Scientist: The target is bacterial thiamine-phosphate synthase: MTIRHSLQVYFIMGSNNCIDNPLYVLEQALAGGITMFQFREKGRGAKTGTDKQKLALQMKELCRRYHVPFLVNDDVDLAIKVGADGIHVGQEDEPIDSVRRRCPEHFIVGVSATNVHEAVEADSAGADYIGAGPVFATATKHDAKTPIGLEGLAEIRRLIGNTPLVAIGGIQEKNAAEVIKAGADGISVISAISASENALTAAQQLKLRTIVN

The starting minibinder is: MNFTKEQHEELIELAIQLDKKFEADVSEEEIRSWSDDQLLEYIAEFLGLPAEEIVAGEPSFEENAKFVRRYVAKN

In silico complex, binder last:
């Protein structure tokens, strides 16, 4: 299974993104057909230390049983310690060169990009995939982060060529097909699955929407 | 601002409930003074979400608000 194929339905979750037991939610999402998972344990009330590590190991074991790649967000040390399949970093995190030196050679390395310049730079630096977003605006803006829209996503696709590209930010069942048509190889979501009443069904529906023809 | 007055008031109540649940000690008066963006960022911090994941407008707002209320009520 290629990295491009694994980006189809890219689920991101930590313990504070769901009401039910996060392991139960993840197993339901896996059964629903997600194709990649990122452990992202951040924010107020997030687990830390050994509790964070224990949860990461449990989630990795679930992903392994379903043959789904398990990645860790930001925390390179944790990714190495738990034997993850890879790491995802943003623009303010450890540079890709440093990540490559510290991680096993086979690690999948994904990089976030919030604009065309960042996407081209990450591609040139050798990212295995690029996560582009936010694609859709969800709230009013007090931050400098402006959504890139479908047009920005298409421009990134054009400029990075065939580099695997996953879209993130405000993606739901209703807009997933447009994201794929704009040039993304897959979609990445948090709350569309983690906050759903039925994570299995949510994952299934998102996957169906990524099948465009 | 993309939120209605009613939605803004609901964001205030959700932020106050989350603040109390996590004993974050921000006064209700301060929370009530916040803009929609500040309220969203505060709520999103507790849920471990980027603010852009809390979608404005109906029915997405209603679903997000329902989730937050259930999140507050869990043990």
């Amino acid at each position: 299974m290629t990295i491009r194929h694994s980006l189809q339905v890219y689920f991101i979750m930590g313990s504070n993104n769901c009401i039910d037991n996060p392991l139960y939610v993840l197993e339901q999402a896996l059964a629903g057909g997600i194709t990649m998972f990122q452990f992202r344990e951040k924010g107020r009330g997030a687990k830390t230390g050994t509790d964070k590590q224990k949860l990461a190991l449990q989630m990795k074991e679930l992903c392994r049983r379903y043959h789904v790649p398990f990645l860790v967000n930001d925390d390179v040390d944790l990714a190495i310690k738990v034997g993850a399949d890879g790491i995802h970093v943003g623009q303010e995190d450890e540079p890709i060169d440093s990540v490559r030196r510290r991680c096993p050679e086979h690690f999948i390395v994904g990089v976030s990009a919030t604009n065309v310049h960042e996407a081209v730079e990450a591609d040139s630096a050798g990212a295995d995939y690029i996560g582009a977003g936010p694609v859709f605006a969800t709230a009013t803006k007090h931050d400098a982060k402006t959504p890139i829209g479908l047009e920005g996503l298409a421009e990134i696709r054009r400029l990075i060529g065939n580099t695997p590209l996953v879209a993130i930010g405000g993606i739901q069942e209703k807009n997933a097909a447009e994201v794929i048509k704009a040039g993304a190889d897959g979609i990445s979501v948090i709350s569309a699955i983690s906050a759903s009443e039925n994570a299995l069904t949510a994952a299934q529906q998102l996957k169906l929407r990524t099948i465009v023809n | 601002m993309n939120f209605t007055k009613e939605q803004h008031e609901e964001l205030i109540e959700l932020a106050i409930q989350l603040d109390k649940k996590f004993e974050a000690d921000v006064s209700e008066e301060e929370i009530r003074s916040w803009s929609d963006d500040q309220l969203l960022e505060y709520i999103a911090e507790f849920l471990g979400l980027p603010a852009e994941e809390i979608v404005a407008g109906e029915p997405s707002f209603e679903e997000n608000a329902k989730f937050v209320r259930r999140y507050v009520a869990k043990n």

Colleague: All the structures and binding effects here come from computation rather than measurement.

Scientist: Binder E53, in helix 4, hydrogen-bonds to the backbone and side chain of target S191. Does the E53->K mutant retain less affinity than its parent, the starting design?

Colleague: Yes, it is predicted to retain less, so the parent stays. The mutant has no reliable bound pose. Lysine cannot accept hydrogen bonds as a carboxylate does, which probably breaks the link to target S191.

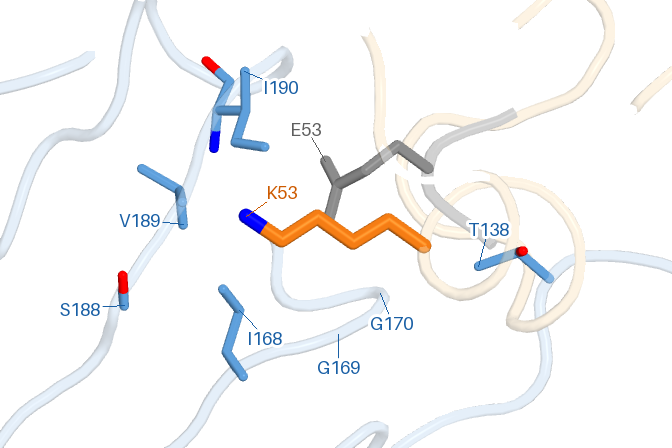
E53->K laid onto the parent's pose near target G169, G170 and I190, with the old side chain gray, the new one orange and target residues blue. In every panel, a dashed line is a polar contact in that particular model; some don't hold up in repeat predictions, and the text doesn't count them.

Scientist: Binder D37, in helix 3, packs against and hydrogen-bonds to target T140 and K141. Binder R70, in helix 5, rests on target I19. How would D37->S with R70->H change the interaction?

Colleague: They are expected to weaken it. The new contacts are uncertain. Both shorter side chains may fall short of their partners, but neither can be blamed alone.

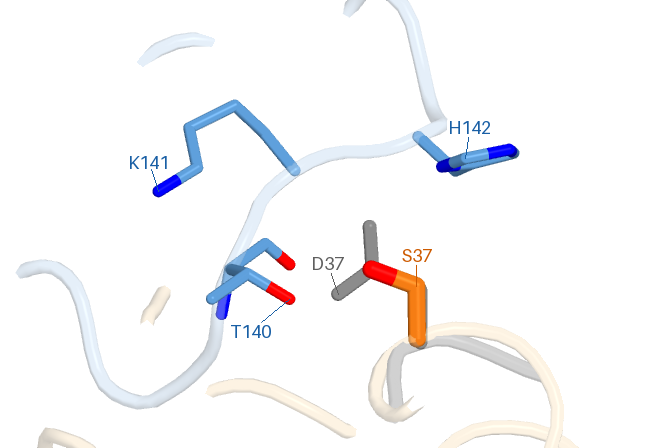
D37->S laid onto the parent's pose beside target T140, K141 and H142.

Scientist: Binder F67, in helix 5, lies against target C18, I19 and A195. Is the F67->L mutant stronger, weaker or unchanged?

Colleague: Weaker, by prediction, with no dependable placement on the target. Leucine is still hydrophobic, so this patch seems to need the size or flat shape of the ring.

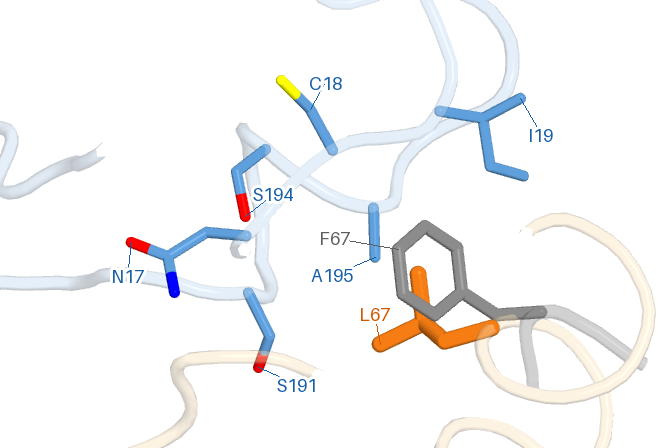
F67->L overlaid on the parent's pose near target C18, I19 and A195.

Scientist: Take F67->S at that same patch, plus S60->D at a binder loop position with no lasting target contact. Is affinity enhanced?

Colleague: No, predicted affinity is diminished, and the pose is unresolved. Small, polar serine would probably leave the hydrophobic patch uncovered. That fits F67->L, though S60->D may contribute.

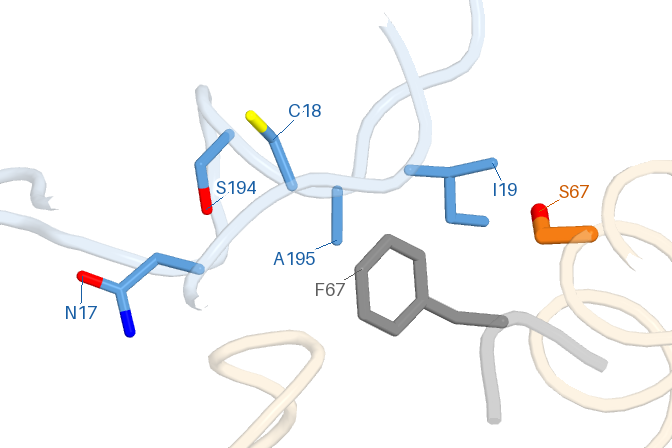
F67->S near target C18, I19 and A195.

Scientist: The backbone of binder G48, in a loop, hydrogen-bonds to target N17 and R40, while the binder's terminal M1 only grazes target T140. Would M1->Q with G48->Y tighten or loosen the grip?

Colleague: Loosen it, the prediction says, leaving no clear binding arrangement. Glycine permits tight turns and close approach, which a bulky tyrosine could obstruct, although its effect isn't isolated here.

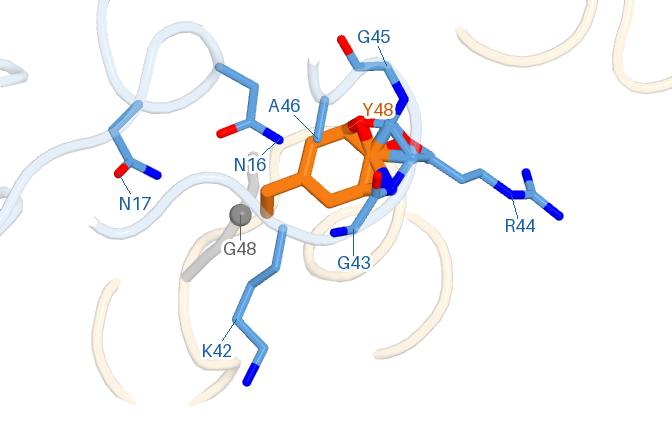
G48->Y near target N16, N17 and R44.

Scientist: Binder E45, in helix 3, meets target R44 through packing, a salt bridge and a hydrogen bond between backbones. Does E45->D, paired with G48->D at that loop glycine, leave less affinity?

Colleague: Yes, computed affinity falls, and the contacts can't be assigned. Aspartate keeps the charge at binder position 45 but shortens its reach, and at 48 it may distort the turn. Either could matter.

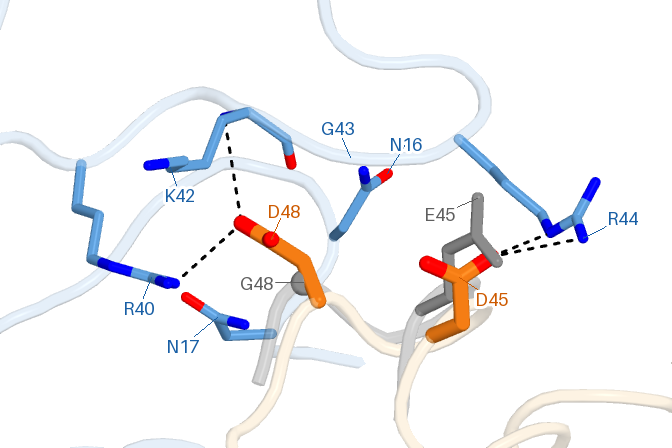
G48->D and E45->D near target N17, R40 and R44.

Scientist: E53->D shortens the binder's partner for target S191, and E58->F replaces a loop residue without a consistent target contact. Does this mutant show enhanced affinity?

Colleague: Yes, predicted affinity is greatly enhanced, and this becomes the parent. Binder D53 keeps the hydrogen bonds to target S191. Binder F58 packs against target S191 and A195, and its backbone bonds to target Q172. Hydrogen bonds also appear from the binder's G57 backbone to target S191, and from binder Y71 to the target's N16 backbone. The ring plausibly covers unused surface while the shorter acid draws the helix closer, but their contributions can't be separated.

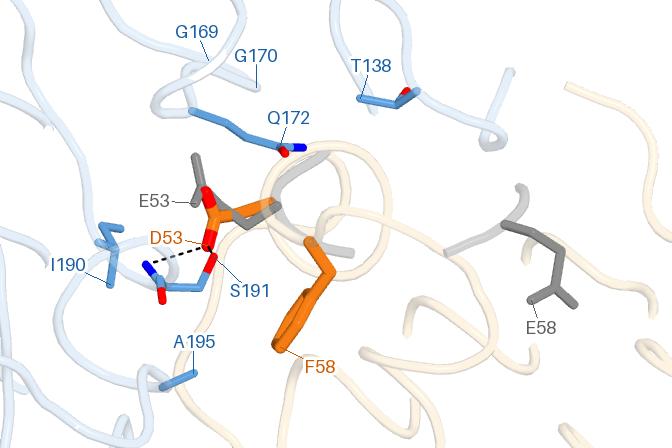
E53->D and E58->F near target Q172, S191 and A195.

Scientist: Binder E41, in helix 3, sits against the like-charged target D143, and binder R70 touches target I19. Would E41->W with R70->Y tighten or loosen the grip?

Colleague: Loosen it sharply, in the model, with no trustworthy pose. Removing a repulsion might be expected to help, so perhaps one or both aromatic rings fit poorly.

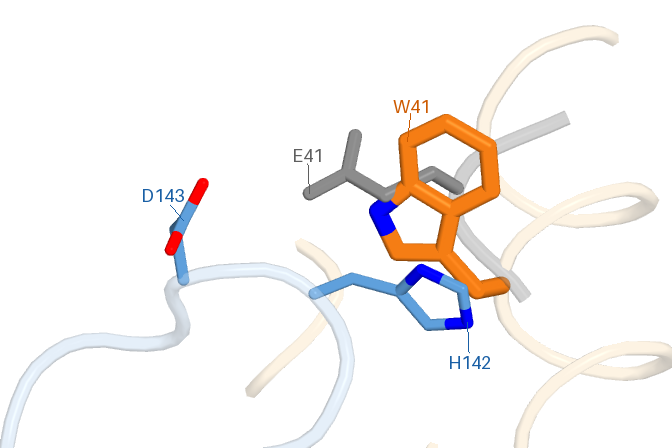
E41->W beside target H142 and D143.

Scientist: At the end of helix 3, binder F46 leans on target R44, and binder L47's backbone hydrogen-bonds to target N17. Does F46->L with L47->V retain less affinity?

Colleague: Yes, far less is predicted, and the placement is uncertain. Leucine lacks an aromatic face to lay against arginine, and beta-branched valine may disturb the helix end. Either is a possible cause.

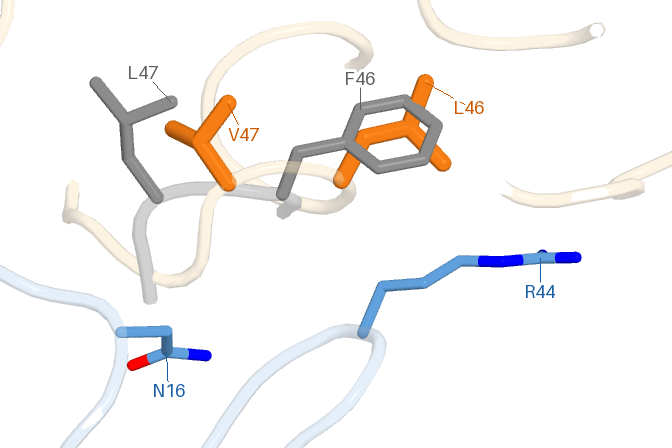
F46->L and L47->V laid onto the parent's pose near target N16 and R44.

Scientist: In this parent, binder E45 still has its packing and backbone hydrogen bond with target R44. How would E45->L change the interaction?

Colleague: It is predicted to weaken it greatly, and no convincing complex emerges. Leucine could make the same backbone bond, which suggests the acidic side chain matters beside the target's positively charged loop.

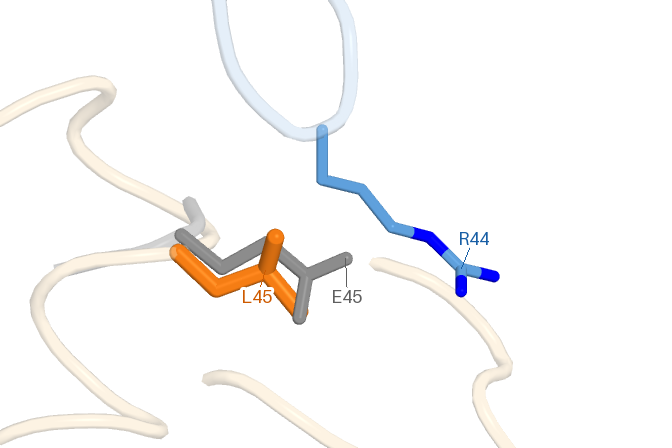
E45->L beside target R44.

Scientist: Binder E52, in helix 4, rests against target T138. Where does E52->Y belong: stronger, weaker or no change?

Colleague: Stronger, by prediction, and it becomes the parent. Binder Y52 packs against target P134, I168 and G169. Binder E41 also gains a hydrogen bond to target T140, and binder V55 now contacts target T138. The ring likely suits this largely nonpolar surface better than a carboxylate would.

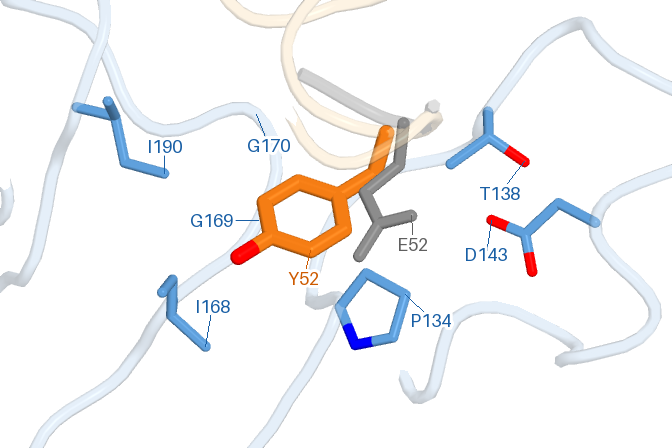
E52->Y near target P134, T138, I168 and G169.

Scientist: Binder G48 bonds to target N17 and R40, and binder D53 to target S191. Does G48->R with D53->M enhance affinity?

Colleague: No, computed affinity is much diminished, without a settled pose. Methionine gives up the carboxylate, while arginine may crowd the turn and repel target R40. Both could contribute.

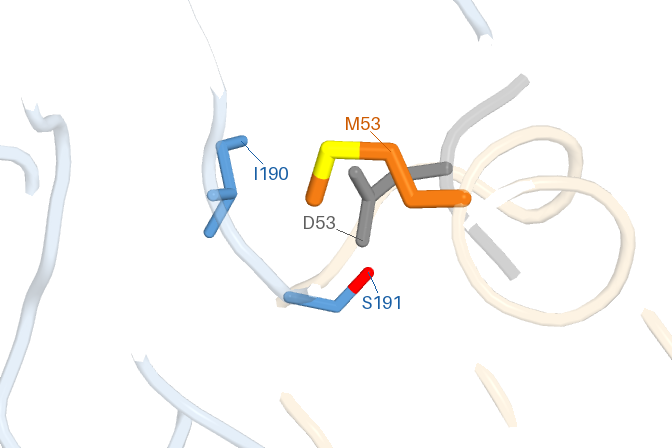
D53->M overlaid on the parent's pose beside target I190 and S191.

Scientist: Binder F67 still covers target C18, I19 and A195. Would F67->M tighten or loosen the grip?

Colleague: The modelled grip is far looser. Binder M67 reaches target C18 and A195 but misses I19. Binder E41 loses target T140, and binder G48 loses its bond to target N17. New contacts from binder F22 to target G45, and from binder F46 to target N16 and G45, apparently don't compensate. As with leucine, hydrophobicity alone seems insufficient.

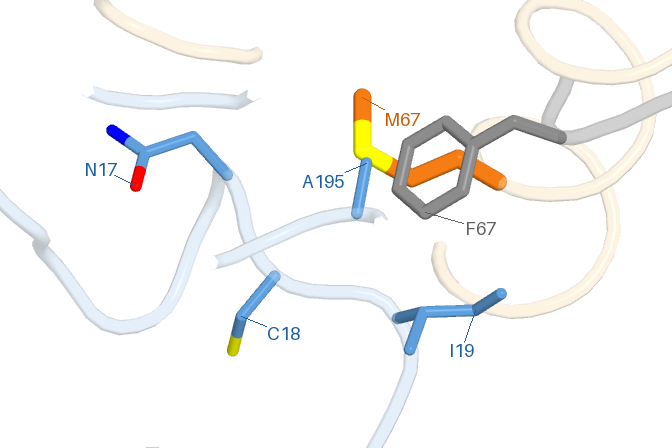
F67->M near target C18, I19 and A195.

Scientist: Binder P50, in the loop before helix 4, nestles against target R40 and I190. Does P50->H retain less affinity?

Colleague: Yes, it is expected to retain less. Binder H50 gains a hydrogen bond to target R40 but leaves target I190. Binder F22 and F46 gain contacts with target G45 and N16, while binder E41 loses its bond to target T140, and binder L49 and Y52 come away from target N17 and I168, respectively. Proline's compact, rigid ring probably keeps its neighbors in place.

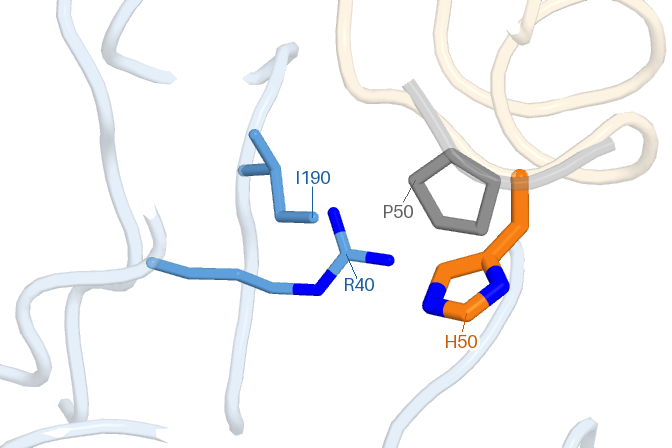
P50->H beside target R40 and I190.

Scientist: Binder P59, in a loop, only brushes target Q172 and K174. How would P59->T change the interaction, together with G48->E at the glycine bonded to target N17 and R40?

Colleague: The predicted interaction is much weaker, with no well-defined pose. Every mutant replacing binder G48 so far fares worse, whether aromatic, acidic or basic. That suggests a need for glycine's shape, though each also carries another mutation.

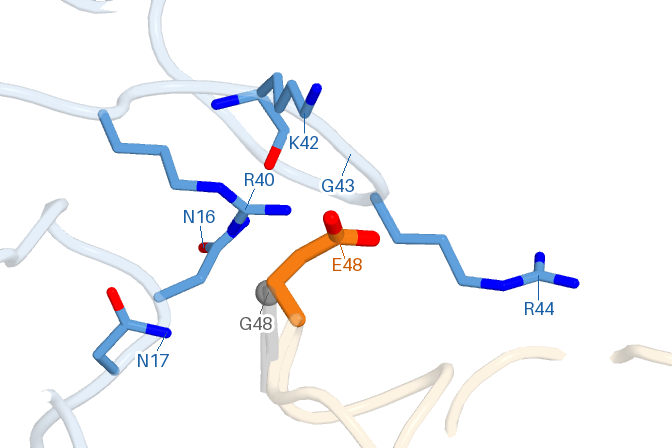
G48->E near target N17, R40 and K42.

Scientist: Binder D37 now packs against target T140 and hydrogen-bonds to the target's K141 backbone. Binder V55, in helix 4, contacts target T138. Is D37->N with V55->L stronger, weaker or unchanged?

Colleague: Weaker, as computed. Binder N37 loses the hydrogen bond and only skims target T140, while binder L55 hardly meets target T138 and A139. Even conservative changes seem to ease the binder off this target loop, though which matters more is unclear.

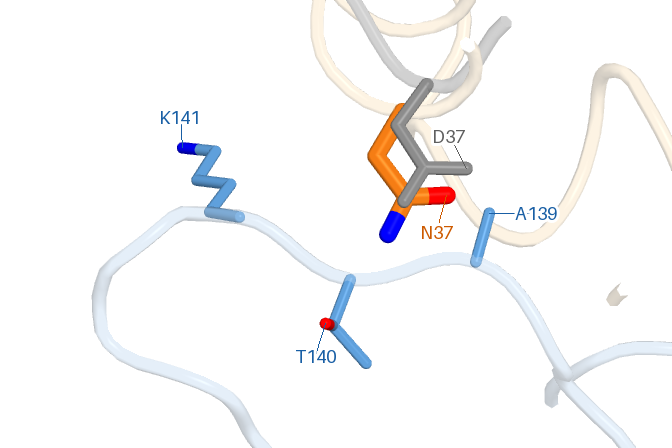
D37->N near target A139, T140 and K141.

Scientist: Binder A51, in helix 4, lightly touches target T140 and D143, and binder K74, in the tail, lies on target I19. Does A51->M with K74->M enhance affinity?

Colleague: No, predicted affinity is comparable, so the parent stays. Binder M51 grazes target T140, and binder M74 keeps the packing on target I19, probably standing in for lysine's nonpolar stem. Binder E41 and V55 lose their contacts with target T140 and T138, at no evident net cost.

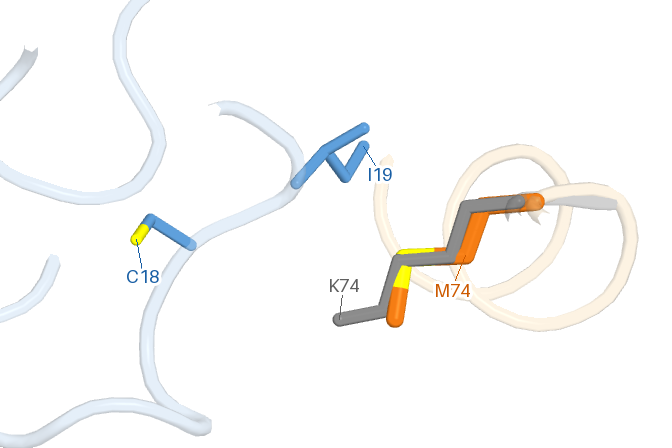
K74->M beside target C18 and I19.

Scientist: Binder A24, in a loop, scarcely reaches target R44. Would A24->E tighten or loosen the grip?

Colleague: Neither, by prediction, and it isn't carried forward. Binder E24 packs against target R44 and forms a salt bridge, while binder V55 loses target T138. An exposed salt bridge may barely repay the cost of shedding water.

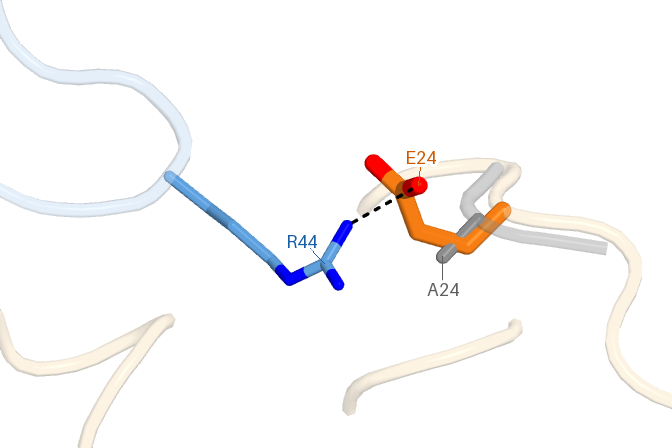
A24->E beside target R44.

Scientist: Which design is best overall?

Colleague: The one carrying E52->Y, E53->D and E58->F, which is predicted to bind far better than the start, with a well-defined interface: MNFTKEQHEELIELAIQLDKKFEADVSEEEIRSWSDDQLLEYIAEFLGLPAYDIVAGFPSFEENAKFVRRYVAKN

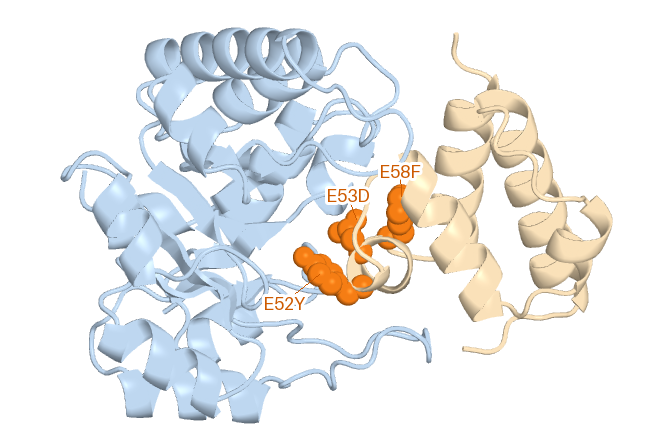
The whole final complex, with the target pale blue, the binder pale orange and the side chains changed from the start as orange spheres.

Scientist: What does this target want from a binder?

Colleague: The predictions favor aromatic rings on particular patches: binder Y52 against target P134, I168 and G169, and binder F67 against target C18, I19 and A195. Around target S191, they favor the short acid of binder D53 together with the ring of F58. Beside target N17, R40 and I190, they favor a binder loop that keeps G48 and P50. In helix 3, they favor acidic E45 and aromatic F46 near target R44, and acidic D37 near target T140 and K141. The evidence for binder D37, F46 and G48 comes only from paired mutations.

They argue against smaller or nonaromatic residues at binder position 67, removing the acid at 45 or 53, and adding bulk at 48 or 50. Nor are rings welcome everywhere, as the paired changes at 41 and 70 show. An extra salt bridge at the edge brings no predicted gain, and a new hydrogen bond may not be worth the packing it displaces.